The target is the transposase IS204/IS1001/IS1096/IS1165 zinc-finger domain-containing protein from an Acidimicrobiaceae bacterium.

Target sequence: MCERLVGLGDVEVLGVDDEAGAPLRVHIRRRAPRPGCVGCGGALWSDGERVVELVDLPVFGRPALLVWHKRRWRCGDCDCAAGTVTEQDPQIAPERERLTTRAGRWATRQSGRGRPHDDIAAELGCSWHPVNVSVLTFPHD

Starting nanobody, numbered sequentially along the chain: QVQLQESGGGLVQAGGSLRLSCAASGSDDDDLGMTWYRQAPGKQREWVATMLSGGMPMYASSVEGRFTLSRDNAKNTVYLQMNSLKPEDTAVYYCNLPHNYRYYWGQGTQVTVSS

Backbone model:
Amino acid sequence: MCERLVGLGDVEVLGVDDEAGAPLRVHIRRRAPRPGCVGCGGALWSDGERVVELVDLPVFGRPALLVWHKRRWRCGDCDCAAGTVTEQDPQIAPERERLTTRAGRWATRQSGRGRPHDDIAAELGCSWHPVNVSVLTFPHD
Amino acid sequence: QVQLQESGGGLVQAGGSLRLSCAASGSDDDDLGMTWYRQAPGKQREWVATMLSGGMPMYASSVEGRFTLSRDNAKNTVYLQMNSLKPEDTAVYYCNLPHNYRYYWGQGTQVTVSS
């Protein structure tokens, strides 16, 4: 399991779902301390979690999902116009992407070698559409 | 917290169709990921399909091409359209959230496919 965490930054594994026939699901939480409010610098209050599933690199040919338990916060300052704030970490995944950063970089390298996006998506266990979006996000080498 | 209710099961002849519903209540997040599982008597629970948050579906190979996920955000409901049903699809179908992998399963909805 530690080898699967290489490139994800400082994360804690909460558990693994290993259901037969399903993608392998690795549940994670980021270890970083609570941030301050980016709008006013004030304290943030816990506002639950947003759980997202991200397409990650396969494990021995089996599709894998990173299940990220993203922390959510609400600013406690009455003058701040912020709503809820959801944890972000580009080392884990870019905003609004469905692939992890490491899976997206891998997919971009495959695309740069001339592989069709359908073949790349089939190896990841997902549709080609998120692969197209991810390839546009990362620089081509 | 978030409560899920499965519905839409029933008895159908092979080759027929059913649409299952998974209605969520008690959540502010109208883009929740959701997974369908099924369990036939005497068998282990089997993954069927996952709707990732953001609307990307994934399917087990045994159902790909026959089953289709869709979402109605206004009703906070995910649907599993099951076409070309086979007797092997007979099972209790459950929906679950990504973070509930170790917690309660509801009663599910029975799907029975006759020859």

All structures here are computed, and the effect of each mutation is inferred from a prediction of the interface rather than measured.

The first step is M56->R in the nanobody's CDR2, where the methionine packs on the target's C126 and P130. Predicted binding is much weaker, and the complex has no reliable pose. A charged side chain probably suits this nonpolar patch poorly, so the starting design stays.

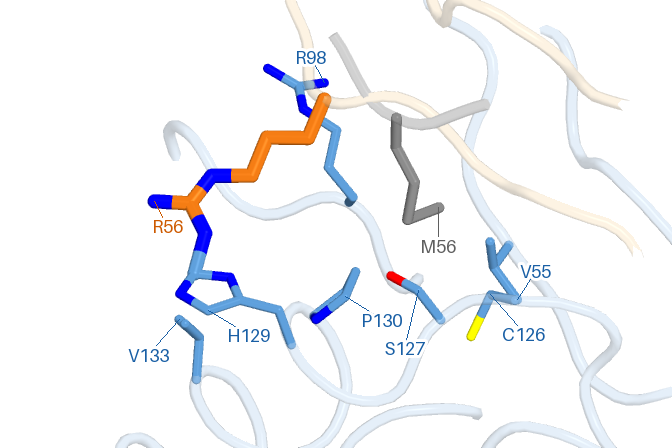
M56->R near the target's C126 and P130, with the old side chain in gray, the new one in orange and target residues in blue. Throughout, dashed lines are the polar contacts of just the one model drawn; the text counts only contacts that most of the models share.

The next step pairs D29->E in CDR1 with M56->V. D29 forms a salt bridge with the target's R50, and M56 lies against C126 and P130. Predicted binding is about the same, and neither mutation is kept. E29 packs on R50 and pairs with the target's R72, while V56 contacts R98 and P130. Preserving the charge of one position and the nonpolar character of the other may be enough.

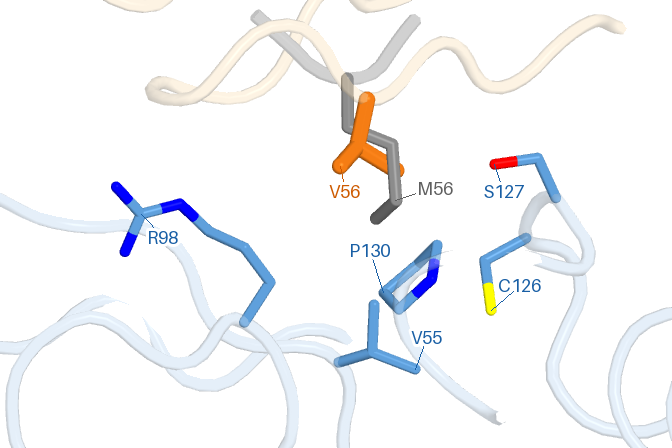
M56->V with the target's R98, C126 and P130.

In CDR3, H99->R replaces a histidine that rests on the target's V51. This leaves predicted binding essentially unchanged and is not carried forward. The arginine also rests on V51, and its charge finds no partner.

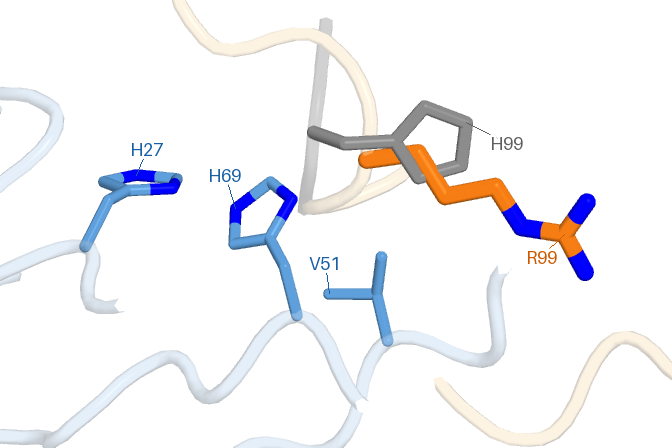
H99->R beside the target's H27, V51 and H69.

D29->S and L52->Y come together, altering the aspartate that pairs with the target's R50 and a CDR2 leucine that packs on the target's E53 and L65. They are predicted to impair binding severely, and the nanobody cannot be placed with confidence. The missing charge, the bulky ring or both could be responsible.

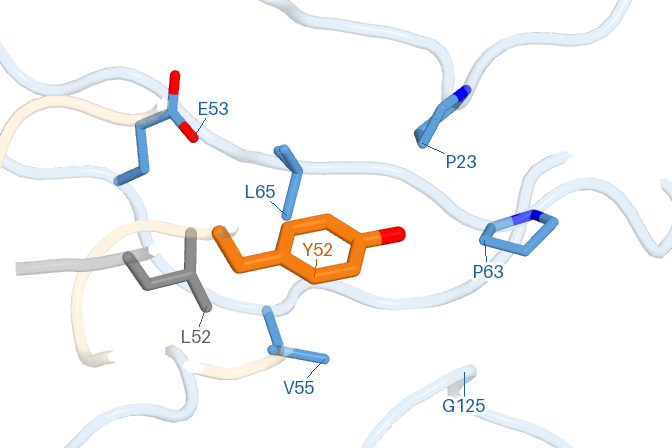
L52->Y among the target's E53, V55 and L65.

Next, T35->N in CDR1 accompanies M56->Q. T35 hydrogen-bonds to the target's R25, and M56 covers C126 and P130. Predicted binding is far weaker, with no dependable pose. A polar amide on that nonpolar patch could be costly, as arginine seems to be, but the mutation at 35 may matter as much.

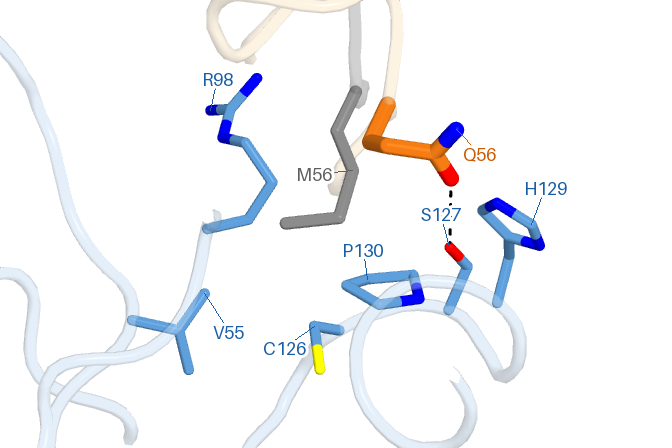
M56->Q near the target's C126 and P130.

T35->H and L52->F put rings in place of the threonine bonded to the target's R25 and the leucine against E53 and L65. The pair is predicted to impair binding heavily, and the pose is uncertain. Crowding is a plausible cause, although neither mutation is tested alone.

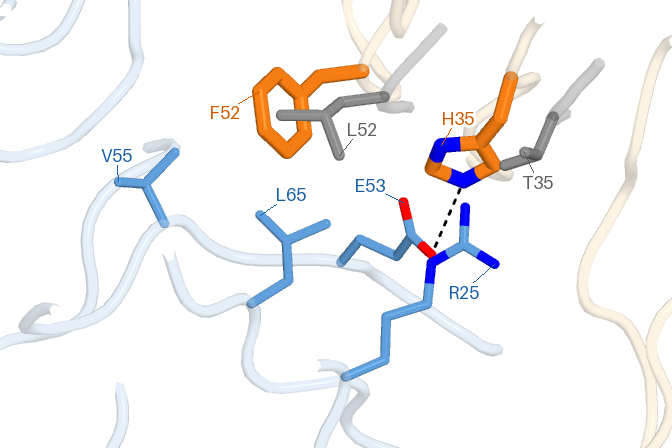
L52->F and T35->H with the target's R25, E53 and L65.

G54->E adds a side chain to a CDR2 glycine that only grazes the target's R98. Predicted binding is weaker, so the starting design remains the best design so far. No trustworthy pose emerges, which leaves it unexplained why an acid does poorly so close to an arginine.

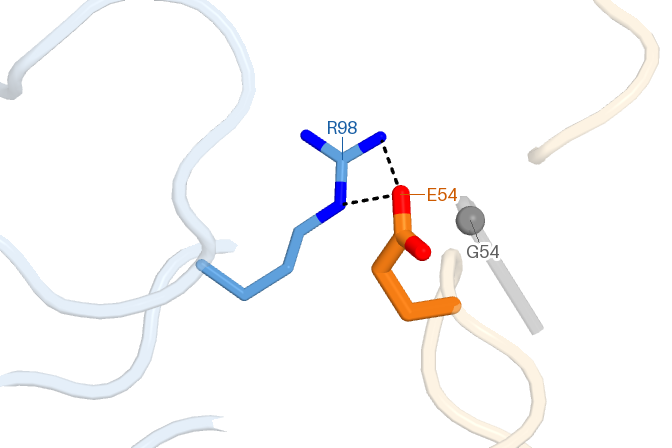
G54->E next to the target's R98.

The same glycine, with its marginal contact to the target's R98, is the site of G54->Y. Predicted binding is much stronger, and this becomes the best design so far. Y54 packs on the target's R50, V52 and R96, and its backbone hydrogen-bonds to R98. In CDR1, D29 trades its salt bridge with R50 for one with R72 while still touching R50, and the backbone of D30 bonds to R50. The neutral ring probably fills space that glycine leaves empty, lying against the valine and the long arginine side chains.

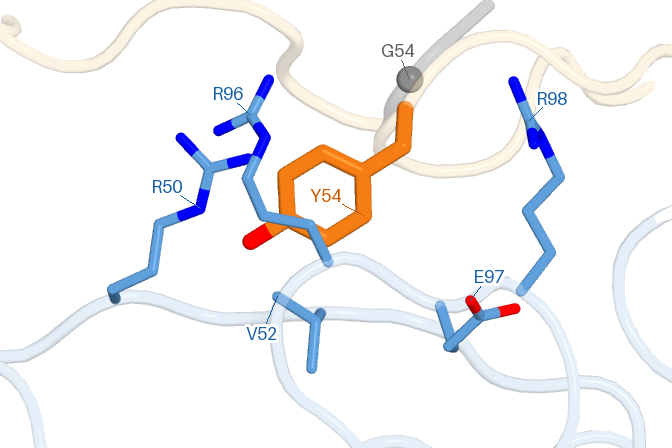
G54->Y with the target's R50, V52, R96, E97 and R98.

On this tyrosine design, P57->T changes a CDR2 proline that brushes the target's S127. The mutation is predicted to impair binding and is dropped. T57 makes only faint contact with C126 and S127, while CDR1 loses the salt bridge from D29 to R72 and the backbone bonds from D30 and D31 to R50. The proline may matter more for holding the loop's shape than for what it touches.

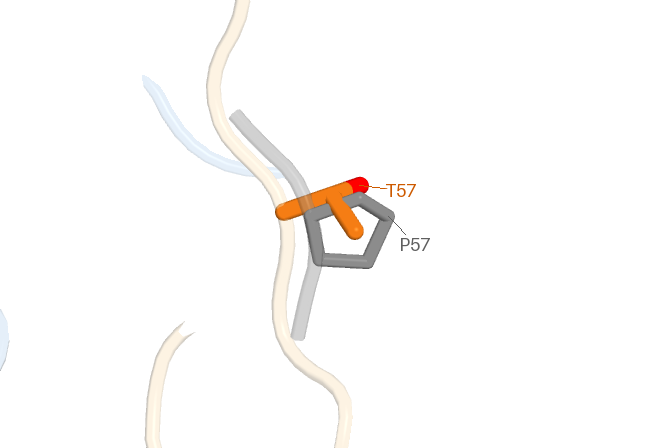
P57->T, with no target residue close enough to be drawn.

D29->S and D31->N neutralize two CDR1 aspartates. D29 packs on the target's R50 and pairs with R72, while D31 pairs with R96 and bonds to R50 through its backbone. Predicted binding is far weaker. S29 has no lasting contact, N31 just reaches R50 and V51, and the pose shifts. The framework gains contacts around the target's A20, but the nanobody's T35 and T50 lose their bonds to R25. Negative charge likely helps anchor CDR1 among these arginines, though the two aspartates' shares cannot be separated.

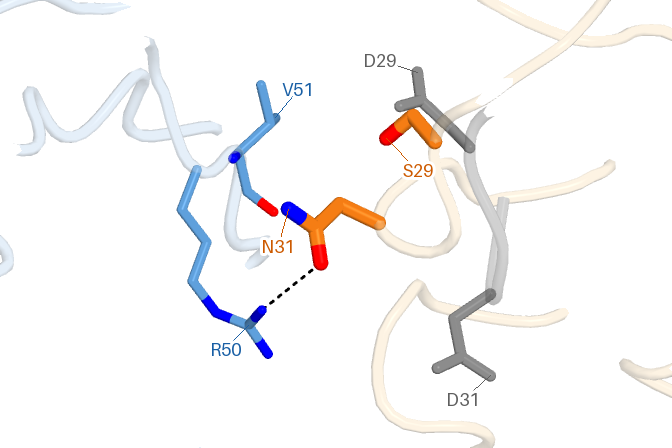
D31->N and D29->S near the target's R50 and V51, with the old binder laid onto the new pose.

The next step combines L52->T and Y54->Q. The leucine touches the target's E53 and L65, and the tyrosine lies against R50, V52 and R96, with a backbone bond to R98. Predicted binding is stronger, and both mutations enter the best design so far. T52 stays on L65, while Q54 packs on V52, E97 and R98 and hydrogen-bonds to the backbone of E97. The nanobody's D31 gains a salt bridge with R50 as CDR1's backbone bonds to that arginine disappear, and framework Y37 reaches the target's A20 and A22. The amide's new bond or a better fit of the smaller threonine could account for the gain.

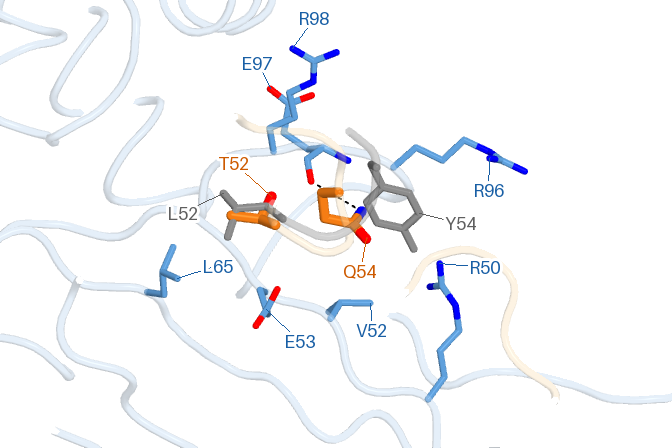
Y54->Q and L52->T with the target's V52, E53, L65, E97 and R98.

G33->S in CDR1 is made along with S53->T in CDR2. G33 hardly touches the target's E53, whereas S53 hydrogen-bonds to it, with the backbone of each residue taking part. Together they are predicted to improve binding, and both are carried forward. S33 now bonds to E53, and T53 keeps the serine's bonds while packing on the target's V52 and E53. The nanobody's T35 loses its bond to R25. Threonine plausibly suits this strand because it adds a methyl group without giving up the hydroxyl.

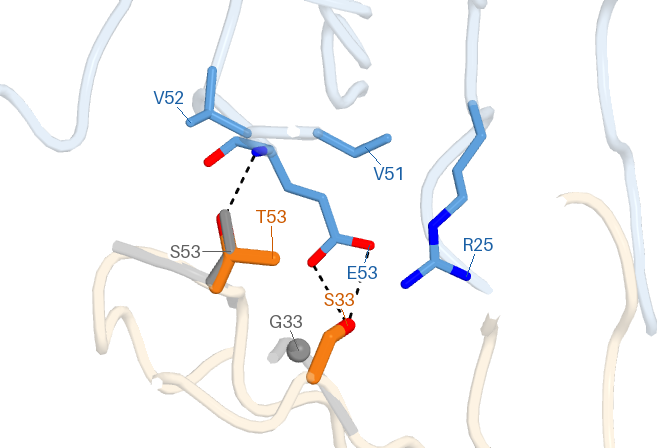
S53->T and G33->S with the target's R25, V51, V52 and E53.

T52->A and Q54->G shorten two CDR2 side chains. T52 sits on the target's E53 and L65, and Q54 packs on V52, E97 and R98 and hydrogen-bonds to the last two. Predicted binding is much weaker, and no convincing pose remains. The loop probably loses too much contact surface, though either mutation could dominate.

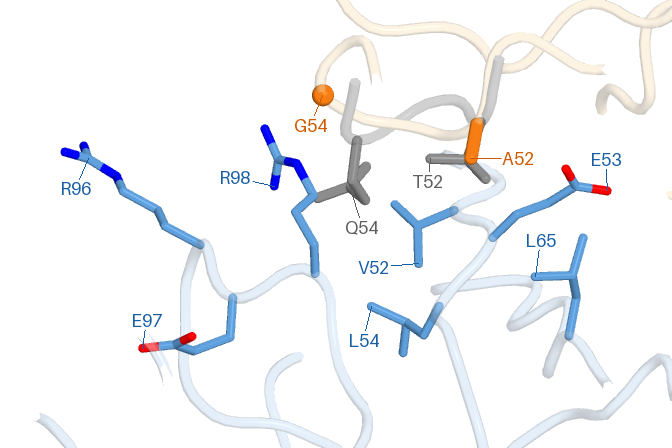
Q54->G and T52->A with the target's V52, E53, L65, E97 and R98.

S33->L and P57->L replace the serine bonded to the target's E53 and the proline that skims C126 and S127. The step is predicted to impair binding greatly. L33 only packs on E53, and L57 forms a backbone-to-backbone bond with S127. In CDR3, Y101 loses its hydrogen bonds to the target's E49 and H69 and settles against L14 and H27. A bulky nonpolar group beside the glutamate, or a loop deprived of its proline, may disturb the fit.

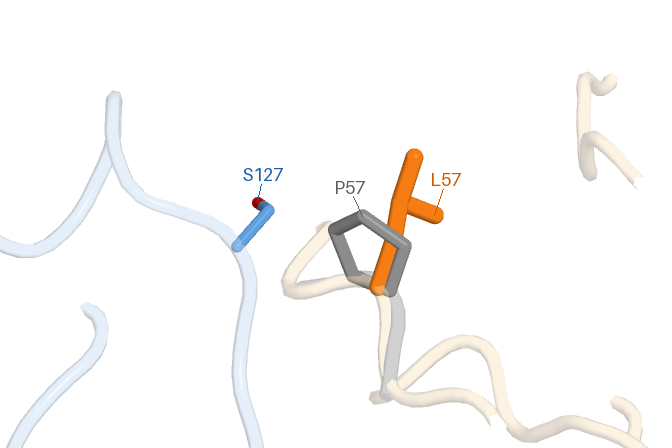
P57->L beside the target's S127.

P57->L is then paired with T53->V. The proline has only its light contact with the target's C126 and S127, while T53 packs on V52 and E53 and hydrogen-bonds to E53. Here too, predicted binding is far weaker. V53 keeps its backbone bond and packing with E53, but has no hydroxyl to bond with that residue's backbone. The nanobody's Q54 switches its bond from the backbone of E97 to that of E53, and L57 again bonds to S127. The missing hydroxyl may contribute, but the proline's removal could also explain the result.

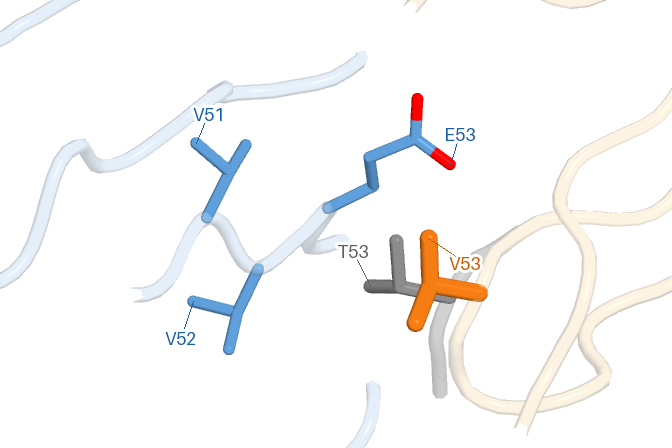
T53->V with the target's V51, V52 and E53.

S33->G, on its own, removes the serine that hydrogen-bonds to the target's E53. Predicted binding holds about steady, and the best design so far keeps its serine. G33 scarcely meets E53, but the nanobody's T35 regains its bond to R25, perhaps in compensation. This suggests that S53->T supplies most of the gain from the earlier step that also introduces S33.

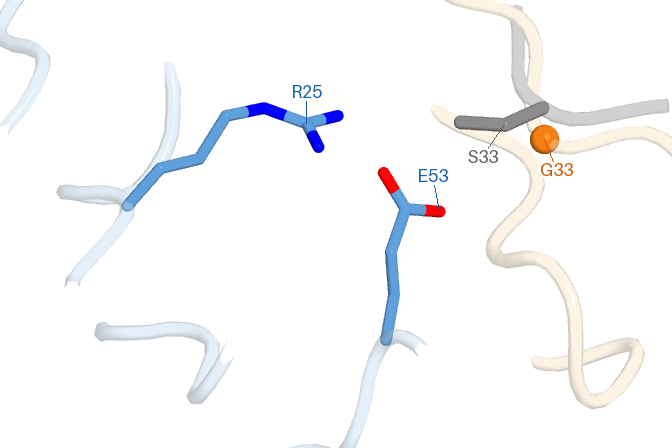
S33->G with the target's R25 and E53.

The best design overall carries G33->S, L52->T, S53->T and G54->Q. Its predicted binding is much stronger than that of the starting nanobody, and its interface is modelled with confidence.

Final sequence: QVQLQESGGGLVQAGGSLRLSCAASGSDDDDLSMTWYRQAPGKQREWVATMTTQGMPMYASSVEGRFTLSRDNAKNTVYLQMNSLKPEDTAVYYCNLPHNYRYYWGQGTQVTVSS

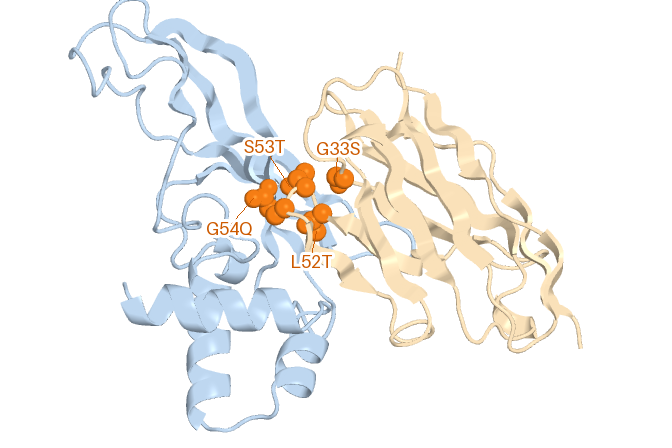
The final complex, with the target in pale blue, the binder in pale orange and the side chains that differ from the start as orange spheres.

Against this target, the predictions favor an interface centered on CDR2. Nanobody position 54 does well with a sizable neutral side chain, tyrosine or glutamine, against the target's V52 and the R96 to R98 loop. Position 53 favors threonine, which both packs on and hydrogen-bonds to the strand at E53. Position 52 accepts leucine or threonine against the target's L65. Position 56 suits methionine, and apparently valine, on the target's P130, with the nanobody's M58 covering P23, V55 and L65 nearby. Framework Y37 and W47 lie on the target's E19 to P23 loop, and CDR3's Y101 and Y103 hydrogen-bond to its E49, H69 and D17, though none of these aromatics is mutated here. Position 33 takes glycine or serine, and position 99 histidine or arginine.

The predictions argue against arginine at nanobody position 56, glutamate at 54 and replacing P57. They also disfavor stripping the acids from CDR1, which faces the target's arginines. With less certainty, because each appears only in paired mutations, they count against aromatic rings or alanine at 52, a return to glycine at 54, valine at 53, glutamine at 56, leucine at 33, and asparagine or histidine at 35.